# Fitting a minibinder to a ferritin-like domain-containing protein

The site on this target, a ferritin-like domain-containing protein from Bacillota, poses a mixed chemical problem. Its helices and loops expose hydrophobic side chains among polar groups, and a binder must cover the former without stranding the latter away from water. Our 80-residue minibinder meets it with two helices and the loop between them.

Target sequence: MTTLDQIIRLLNLDLSWEYAAMIQYIQHASMLTGPEYTAIIQEELQHAQAEHEHAVMLATKIQYLGGVPTVSVAEIKTSLDNAEMLRQDLQAEIDALTRYRQRIEQLEAMHLYDVALMIRQIALVEQEHIINLEKALGIRKVR

Starting binder: NALYDAIEKQLQKDFLQLFKEFIPFMKKVRRDYLARSSSLSSTFDDFSPEDQKIYLKHVAAFAQNAFNAGLNRRAKELAQ

Structure prediction before any mutation:
């Protein structure tokens, strides 16, 4: 088993979670209610567009590495409770950032610095999403 | 290449159209669920069999759109 085959599988796992995140944000945006959540609906849709771009970036690089991008979608979480929807989104972002930090280390150890740079760019955006969701939930953390 | 740019723009429009189709479907799913349940928790398993099928069709379409956009972006890179 080659290391390249393994990194392609891990990037496809990441891609499946980007699809899930994109769709989860759209689903939550369609389900959020109440006048105090109007601005949050718009943020959720902006986050969905970012996840779409991340999926395109991953699919592009998977092909560059000789792999076939997946069309499998990872687990999507739903709720009818506004705060629970945002907590689901926050957890998905934290999980994504954890995976991407591991991915960066793996890619750099393989000298795939251009691909690692792409993942670093995605991770920066995911960190911004975490900050936005924490603000919406009233969570104050030292980072 | 102008061809790949045009395809990219069409795929972005298709993505937004998938939004427009998905939002009313999910609002209908929410309305139907609240008519049947006092629970605020709703998961895919709680959808009717018909709605489960429609939901999965939308999910597949979103994934296919991003897959096609990645193919087009890679093709654009190779053409440069």
């Amino acid at each position: 088993m080659t290391t390249l085959d393994q990194i392609i599988r891990l990037l496809n796992l990441d891609l499946s979670w980007e699809y899930a995140a994109m769709i989860q944000y759209i689903q939550h945006a369609s389900m959020l209610t109440g006048p105090e959540y109007t601005a949050i609906i718009q943020e959720e849709l902006q986050h969905a567009q970012a996840e779409h771009e991340h999926a395109v970036m991953l699919a592009t690089k998977i092909q560059y590495l000789g792999g076939v991008p997946t069309v499998s979608v990872a687990e999507i979480k739903t709720s009818l409770d506004n705060a629970e929807m945002l907590r689901q989104d926050l957890q998905a972002e934290i999980d994504a950032l954890t995976r991407y930090r591991q991915r960066i280390e793996q890619l750099e150890a393989m000298h795939l610095y251009d691909v690692a740079l792409m993942i670093r760019q995605i991770a920066l955006v995911e960190q911004e999403h975490i900050i936005n969701l924490e603000k919406a939930l009233g969570i104050r953390k030292v980072r | 290449n102008a061809l790949y740019d045009a395809i990219e723009k069409q795929l972005q429009k298709d993505f937004l159209q998938l939004f427009k189709e998905f939002i009313p479907f999910m609002k209908k799913v929410r309305r139907d669920y609240l008519a049947r349940s006092s629970s605020l928790s709703s998961t895919f398993d709680d959808f009717s069999p018909e709605d489960q099928k429609i939901y999965l069709k939308h999910v597949a379409a979103f994934a296919q759109n991003a897959f096609n956009a990645g193919l087009n972006r890679r093709a654009k890179e190779l053409a440069q």

All structures and outcomes here come from computation, not from experiment. Each mutant is made from, and compared with, the current lead, initially the starting binder. Target residues are always labelled as such; all others are the binder's.

## Along helix 2

How would binding to the target shift if the binder took on G70L?

Result: It is predicted to weaken sharply. The backbone of G70 hydrogen-bonds to target T60 and Q63, bringing helix 2 close against a target helix. The leucine mutant cannot be placed reliably, which suggests there is no room for its side chain.

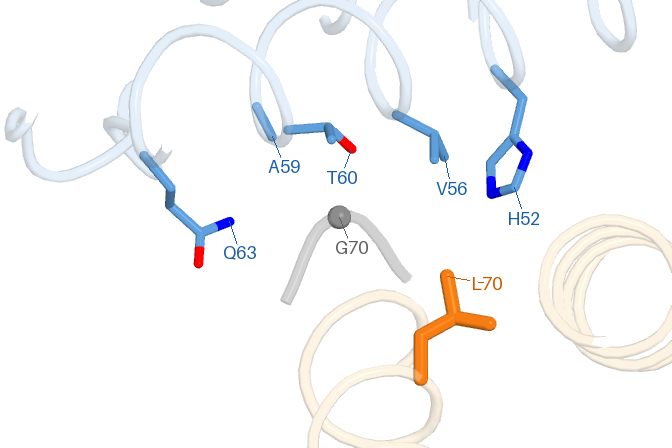
G70L laid onto the earlier pose, with the old residue gray, the new one orange, and target H52, V56, A59, T60 and Q63 blue. Dashes in these pictures mark polar contacts in a single prediction; the text goes by what most predictions agree on, which may be fewer bonds.

Is Y55V expected to increase the binder's affinity?

Result: No; a large decrease is expected. Y55 only grazes target I76, yet with valine the binder has no dependable modelled position. So slight a contact does not explain the loss.

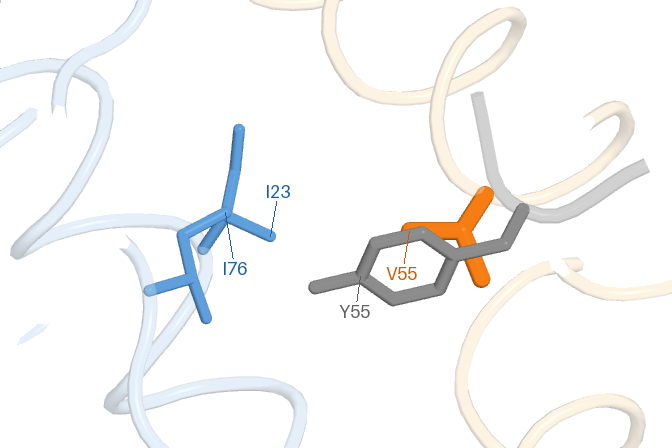
Y55V beside target I23 and I76.

Does G70A cost us anything in binding?

Result: Yes, much of the predicted binding is lost. Alanine touches target A59 and keeps the backbone hydrogen bond to target Q63, but loses the one to target T60. Together with G70L, this implies that even a methyl group disturbs the close approach of the helices.

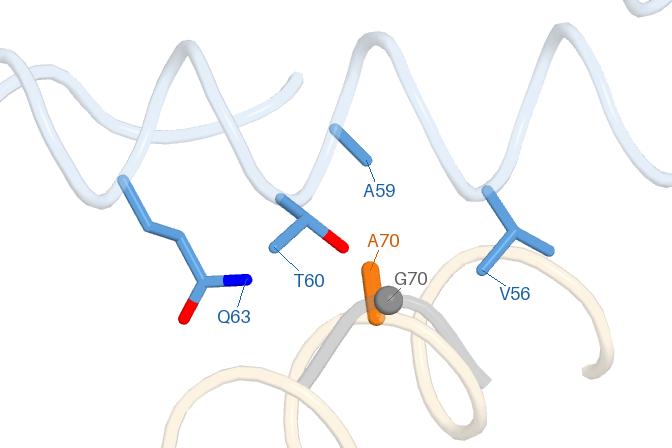
G70A facing target V56, A59, T60 and Q63.

How would binding shift with F67K?

Result: It would probably strengthen, and this mutant becomes the current lead. Like phenylalanine, lysine lies against target loop residues P69 and V71, but it also hydrogen-bonds to the backbone of target P69. A hydrocarbon stem with a polar tip seems to suit this loop. Elsewhere, Y55 gains a hydrogen bond to target Q27 and L40 one to target S79, so the benefit may not be purely local.

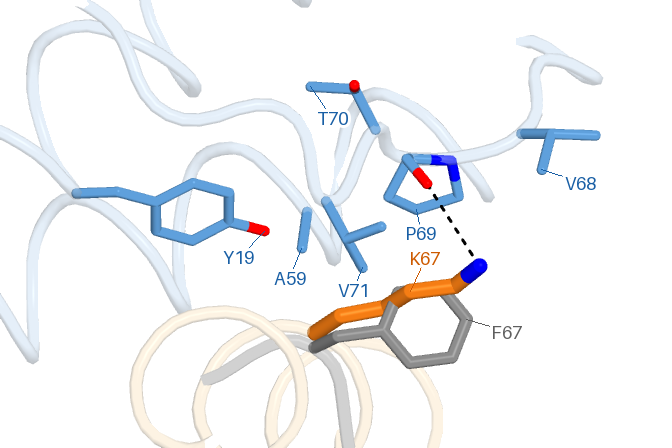
F67K with target Y19, V68, P69, T70 and V71.

Should we expect Q64V to raise affinity?

Result: No; a steep drop is expected. Either residue merely brushes target V71, but the hydrogen bonds from Y55 to target Q27 and from K67 to target P69 disappear. Valine branches close to the backbone and suits helices poorly, so it may unsettle helix 2.

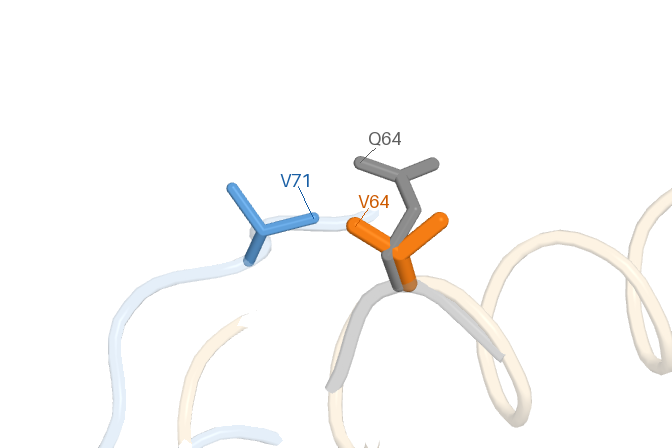
Q64V near target V71.

## Charged positions on both helices

Does K27Q, in helix 1, cost any binding?

Result: No cost is predicted; binding holds. Glutamine rests against target S30 as lysine does, suggesting that this contact needs no charge. The L40 hydrogen bond to target S79 drops out without evident penalty. The current lead keeps K27.

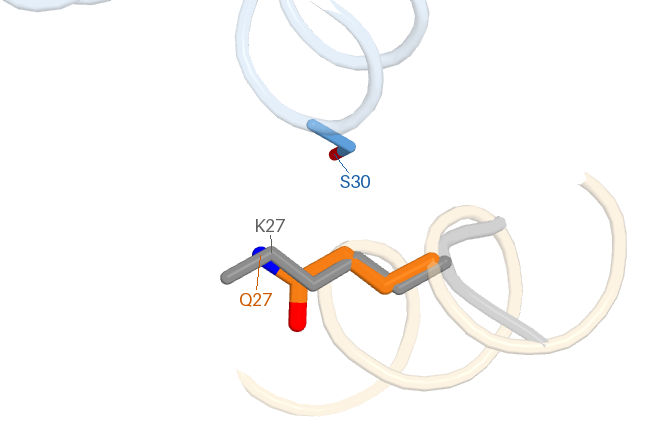
K27Q beside target S30.

How would binding respond to R73E, in helix 2?

Result: It would likely weaken greatly. R73 forms a salt bridge with target E53 and leans on target T60. Glutamate loses the bridge and most of that packing, and its negative charge plausibly repels target E53.

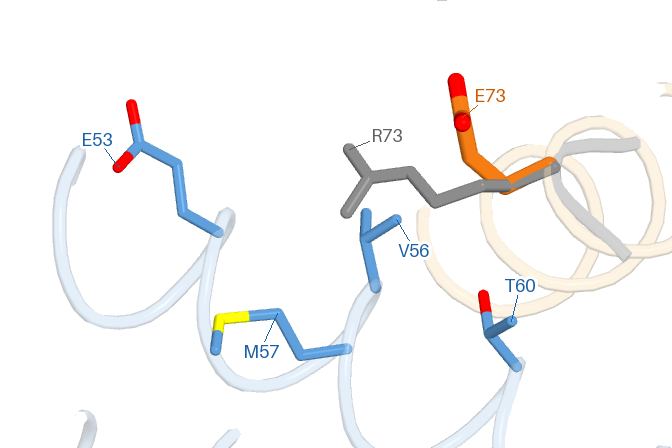
R73E with target E53, V56, M57 and T60.

Is K67W expected to increase affinity?

Result: No; a large decrease is expected. Tryptophan replaces the lysine that fits against target P69 and V71, and no trustworthy bound arrangement emerges. Since phenylalanine can be accommodated here, the larger double ring may simply be too bulky.

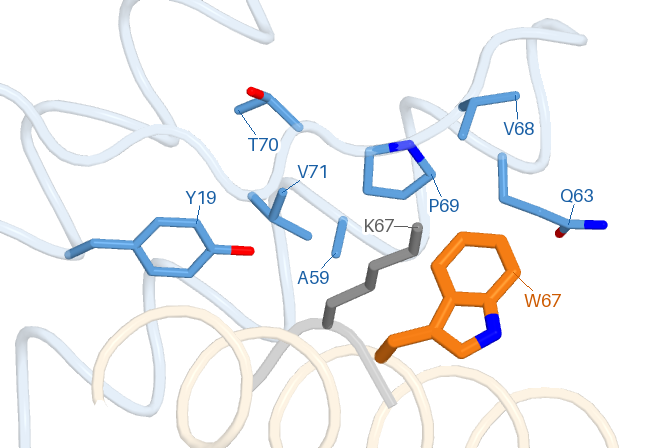
K67W among target Y19, A59, Q63, P69 and V71.

## The connecting loop and helix 1

Does S42L, in the loop, cost us any binding?

Result: No, it gains predicted binding and joins F67K in the current lead. Before the substitution, S42 only skims target T78 and S79. L42 nestles against target L80 and makes a backbone hydrogen bond to target T78. Serine makes similar contacts in the starting binder, so leucine may steady an arrangement already available. L40 also regains packing with target L80, M26 reaches target M31, and K27 hydrogen-bonds to the backbone of target S30.

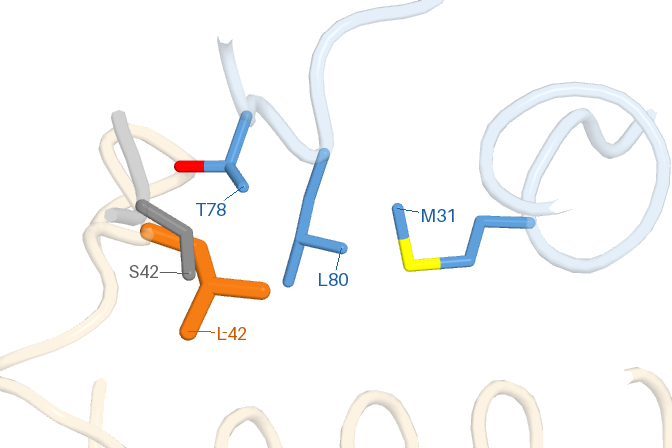
S42L with target M31, T78 and L80.

What would F19D do to binding?

Result: It would likely weaken it severely. F19, in helix 1, covers the hydrophobic target residues I26 and L45, whereas the aspartate mutant has no reliable placement. A short, charged side chain is costly to strip of water and probably cannot cover this patch.

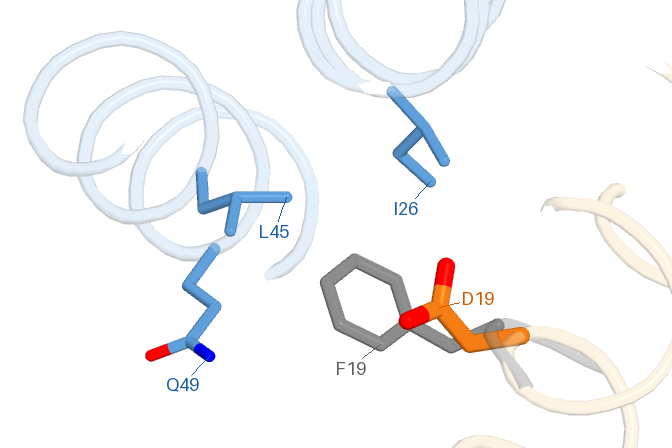
F19D laid onto the earlier pose, with target I26, L45 and Q49.

Is K27R expected to improve affinity?

Result: No; little change is expected. Arginine reproduces both the packing against target S30 and the hydrogen bond to its backbone, apparently adding nothing. K27 stays.

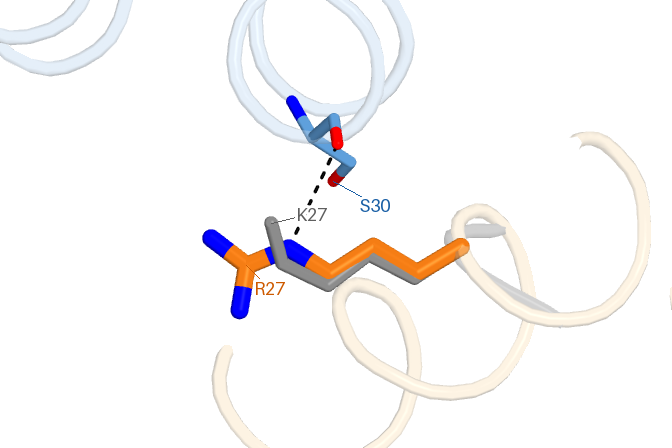
K27R beside target S30.

Does L34F carry a cost in binding?

Result: Yes, a heavy loss is predicted. L34, in helix 1, touches target L80. Phenylalanine reaches target S79 as well, but the binder shifts: F19 leaves target L45, and F22 leaves target I26 and Q27. Making room for the ring seems to sacrifice packing further along the helix.

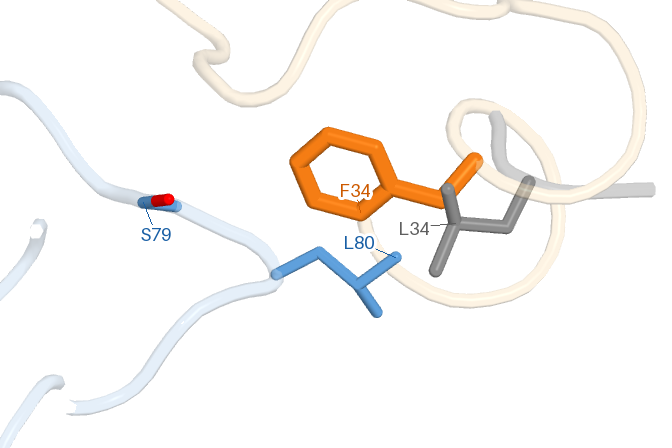
L34F with target S79 and L80, the old binder laid onto the new pose.

How would binding shift with L34A?

Result: It would probably not shift. Alanine nearly loses touch with target L80, and K27 loses its hydrogen bond, while R30 gains one to the backbone of target M31 and L42 settles against target T78 and S79. Position 34 appears to tolerate shrinking better than growing. The current lead retains L34.

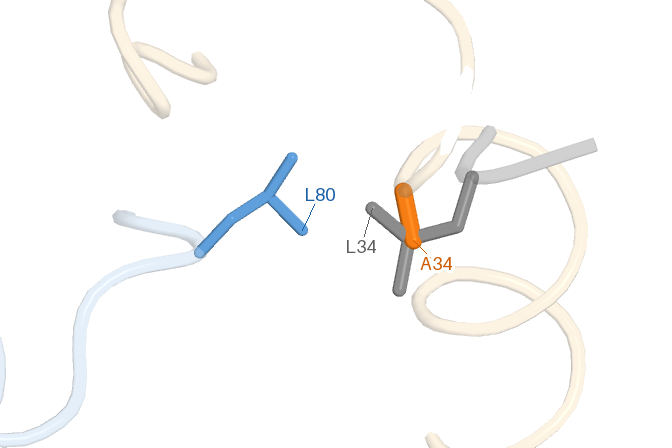
L34A near target L80.

With L42 now in place, is K27Q expected to increase affinity?

Result: No; essentially no change is expected, and K27 remains. Glutamine keeps both the packing and the backbone hydrogen bond at target S30, so a neutral donor seems to serve as well as a charged one.

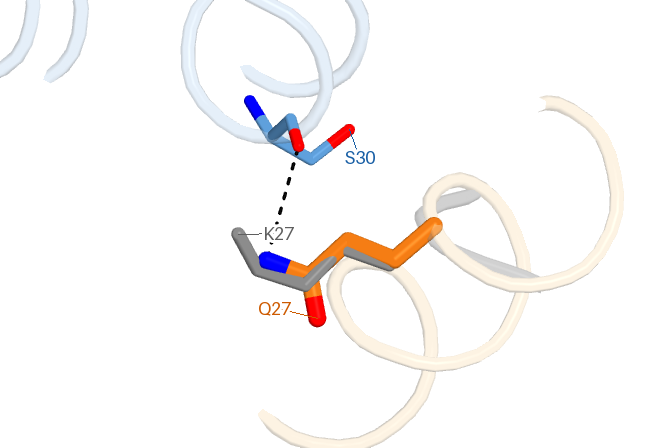
K27Q with target S30.

## From helix 2 back to the loop

Does R73M cost us anything in binding?

Result: No cost; modelled binding holds, and the current lead is unchanged. Methionine gives up the salt bridge to target E53 but still lies against target T60. The bridge therefore looks dispensable, and the R73E penalty more likely reflects repulsion, lost packing or both.

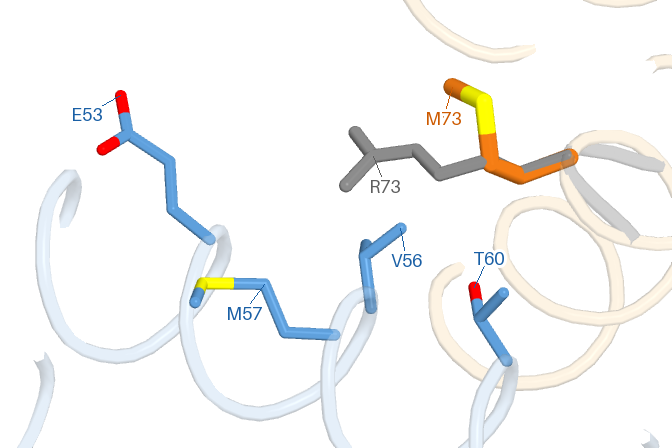
R73M with target E53, V56, M57 and T60.

How would binding change if the binder took on A66I?

Result: It would probably stay about the same. A66, in helix 2, touches target Y19, and isoleucine also reaches target M22, H52, A55 and V56, while K27 loses its hydrogen bond. The contacts do not make clear why the extra packing brings no gain. A66 is kept.

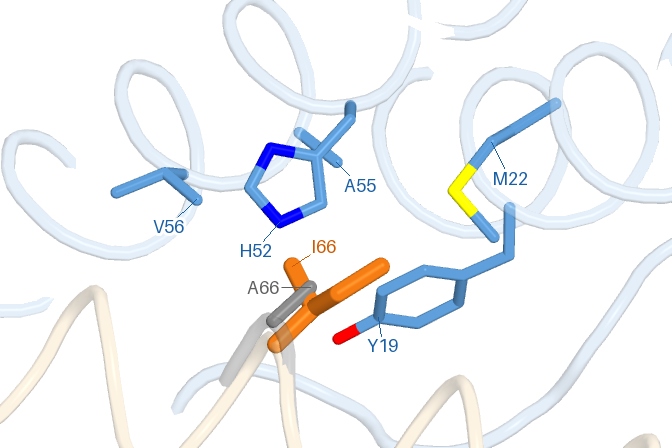
A66I among target Y19, M22, H52, A55 and V56.

Is L40P, in the loop, expected to increase affinity?

Result: No; no real change is expected, and L40 stays. Proline loses the hydrogen bond to target S79 and the packing against target L80. It keeps contact with target D81 and the backbone-to-backbone hydrogen bond with target L80, which may suffice to hold the loop.

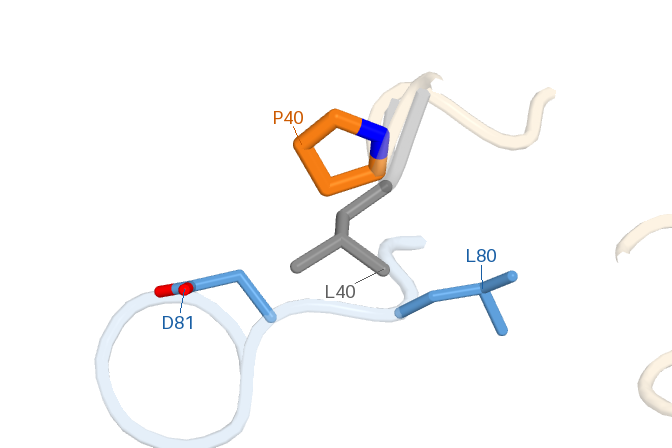
L40P beside target L80 and D81.

## The whole interface

The best design overall carries F67K and S42L and is predicted to bind far better than the starting binder, with a confidently modelled interface.

Final binder: NALYDAIEKQLQKDFLQLFKEFIPFMKKVRRDYLARSSSLSLTFDDFSPEDQKIYLKHVAAFAQNAKNAGLNRRAKELAQ

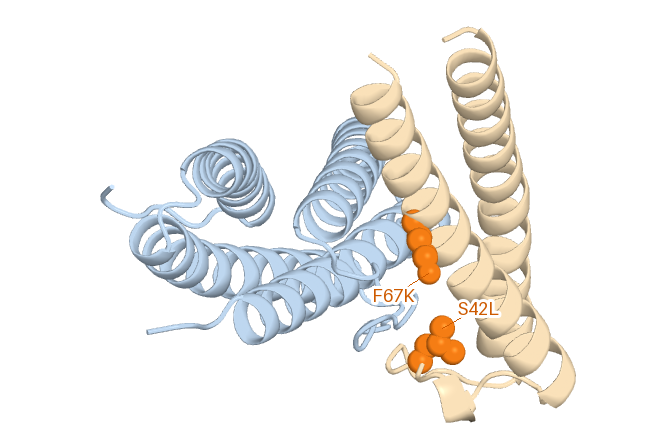
The final complex, with the target pale blue, the binder pale orange and the side chains changed by F67K and S42L as orange spheres.

The predictions favor hydrophobic cover for the target's helices, notably F19 over target I26 and L45. F22, V59 and F62 sit around target I23, though no mutant tests them. On helix 2, they favor glycine at 70, lysine at 67 to reach the backbone of target P69, and Y55 and Q64 over valine. In the loop, they favor leucine at 42 against target L80.

Other positions look more forgiving: 27 accepts lysine, arginine or glutamine, 34 leucine or alanine, 40 leucine or proline, 66 alanine or isoleucine, and 73 arginine or methionine. The predictions argue against adding a side chain at 70, a phenyl ring at 34 or tryptophan at 67, and against negative charge at 19, on the hydrophobic patch, or at 73, beside target E53.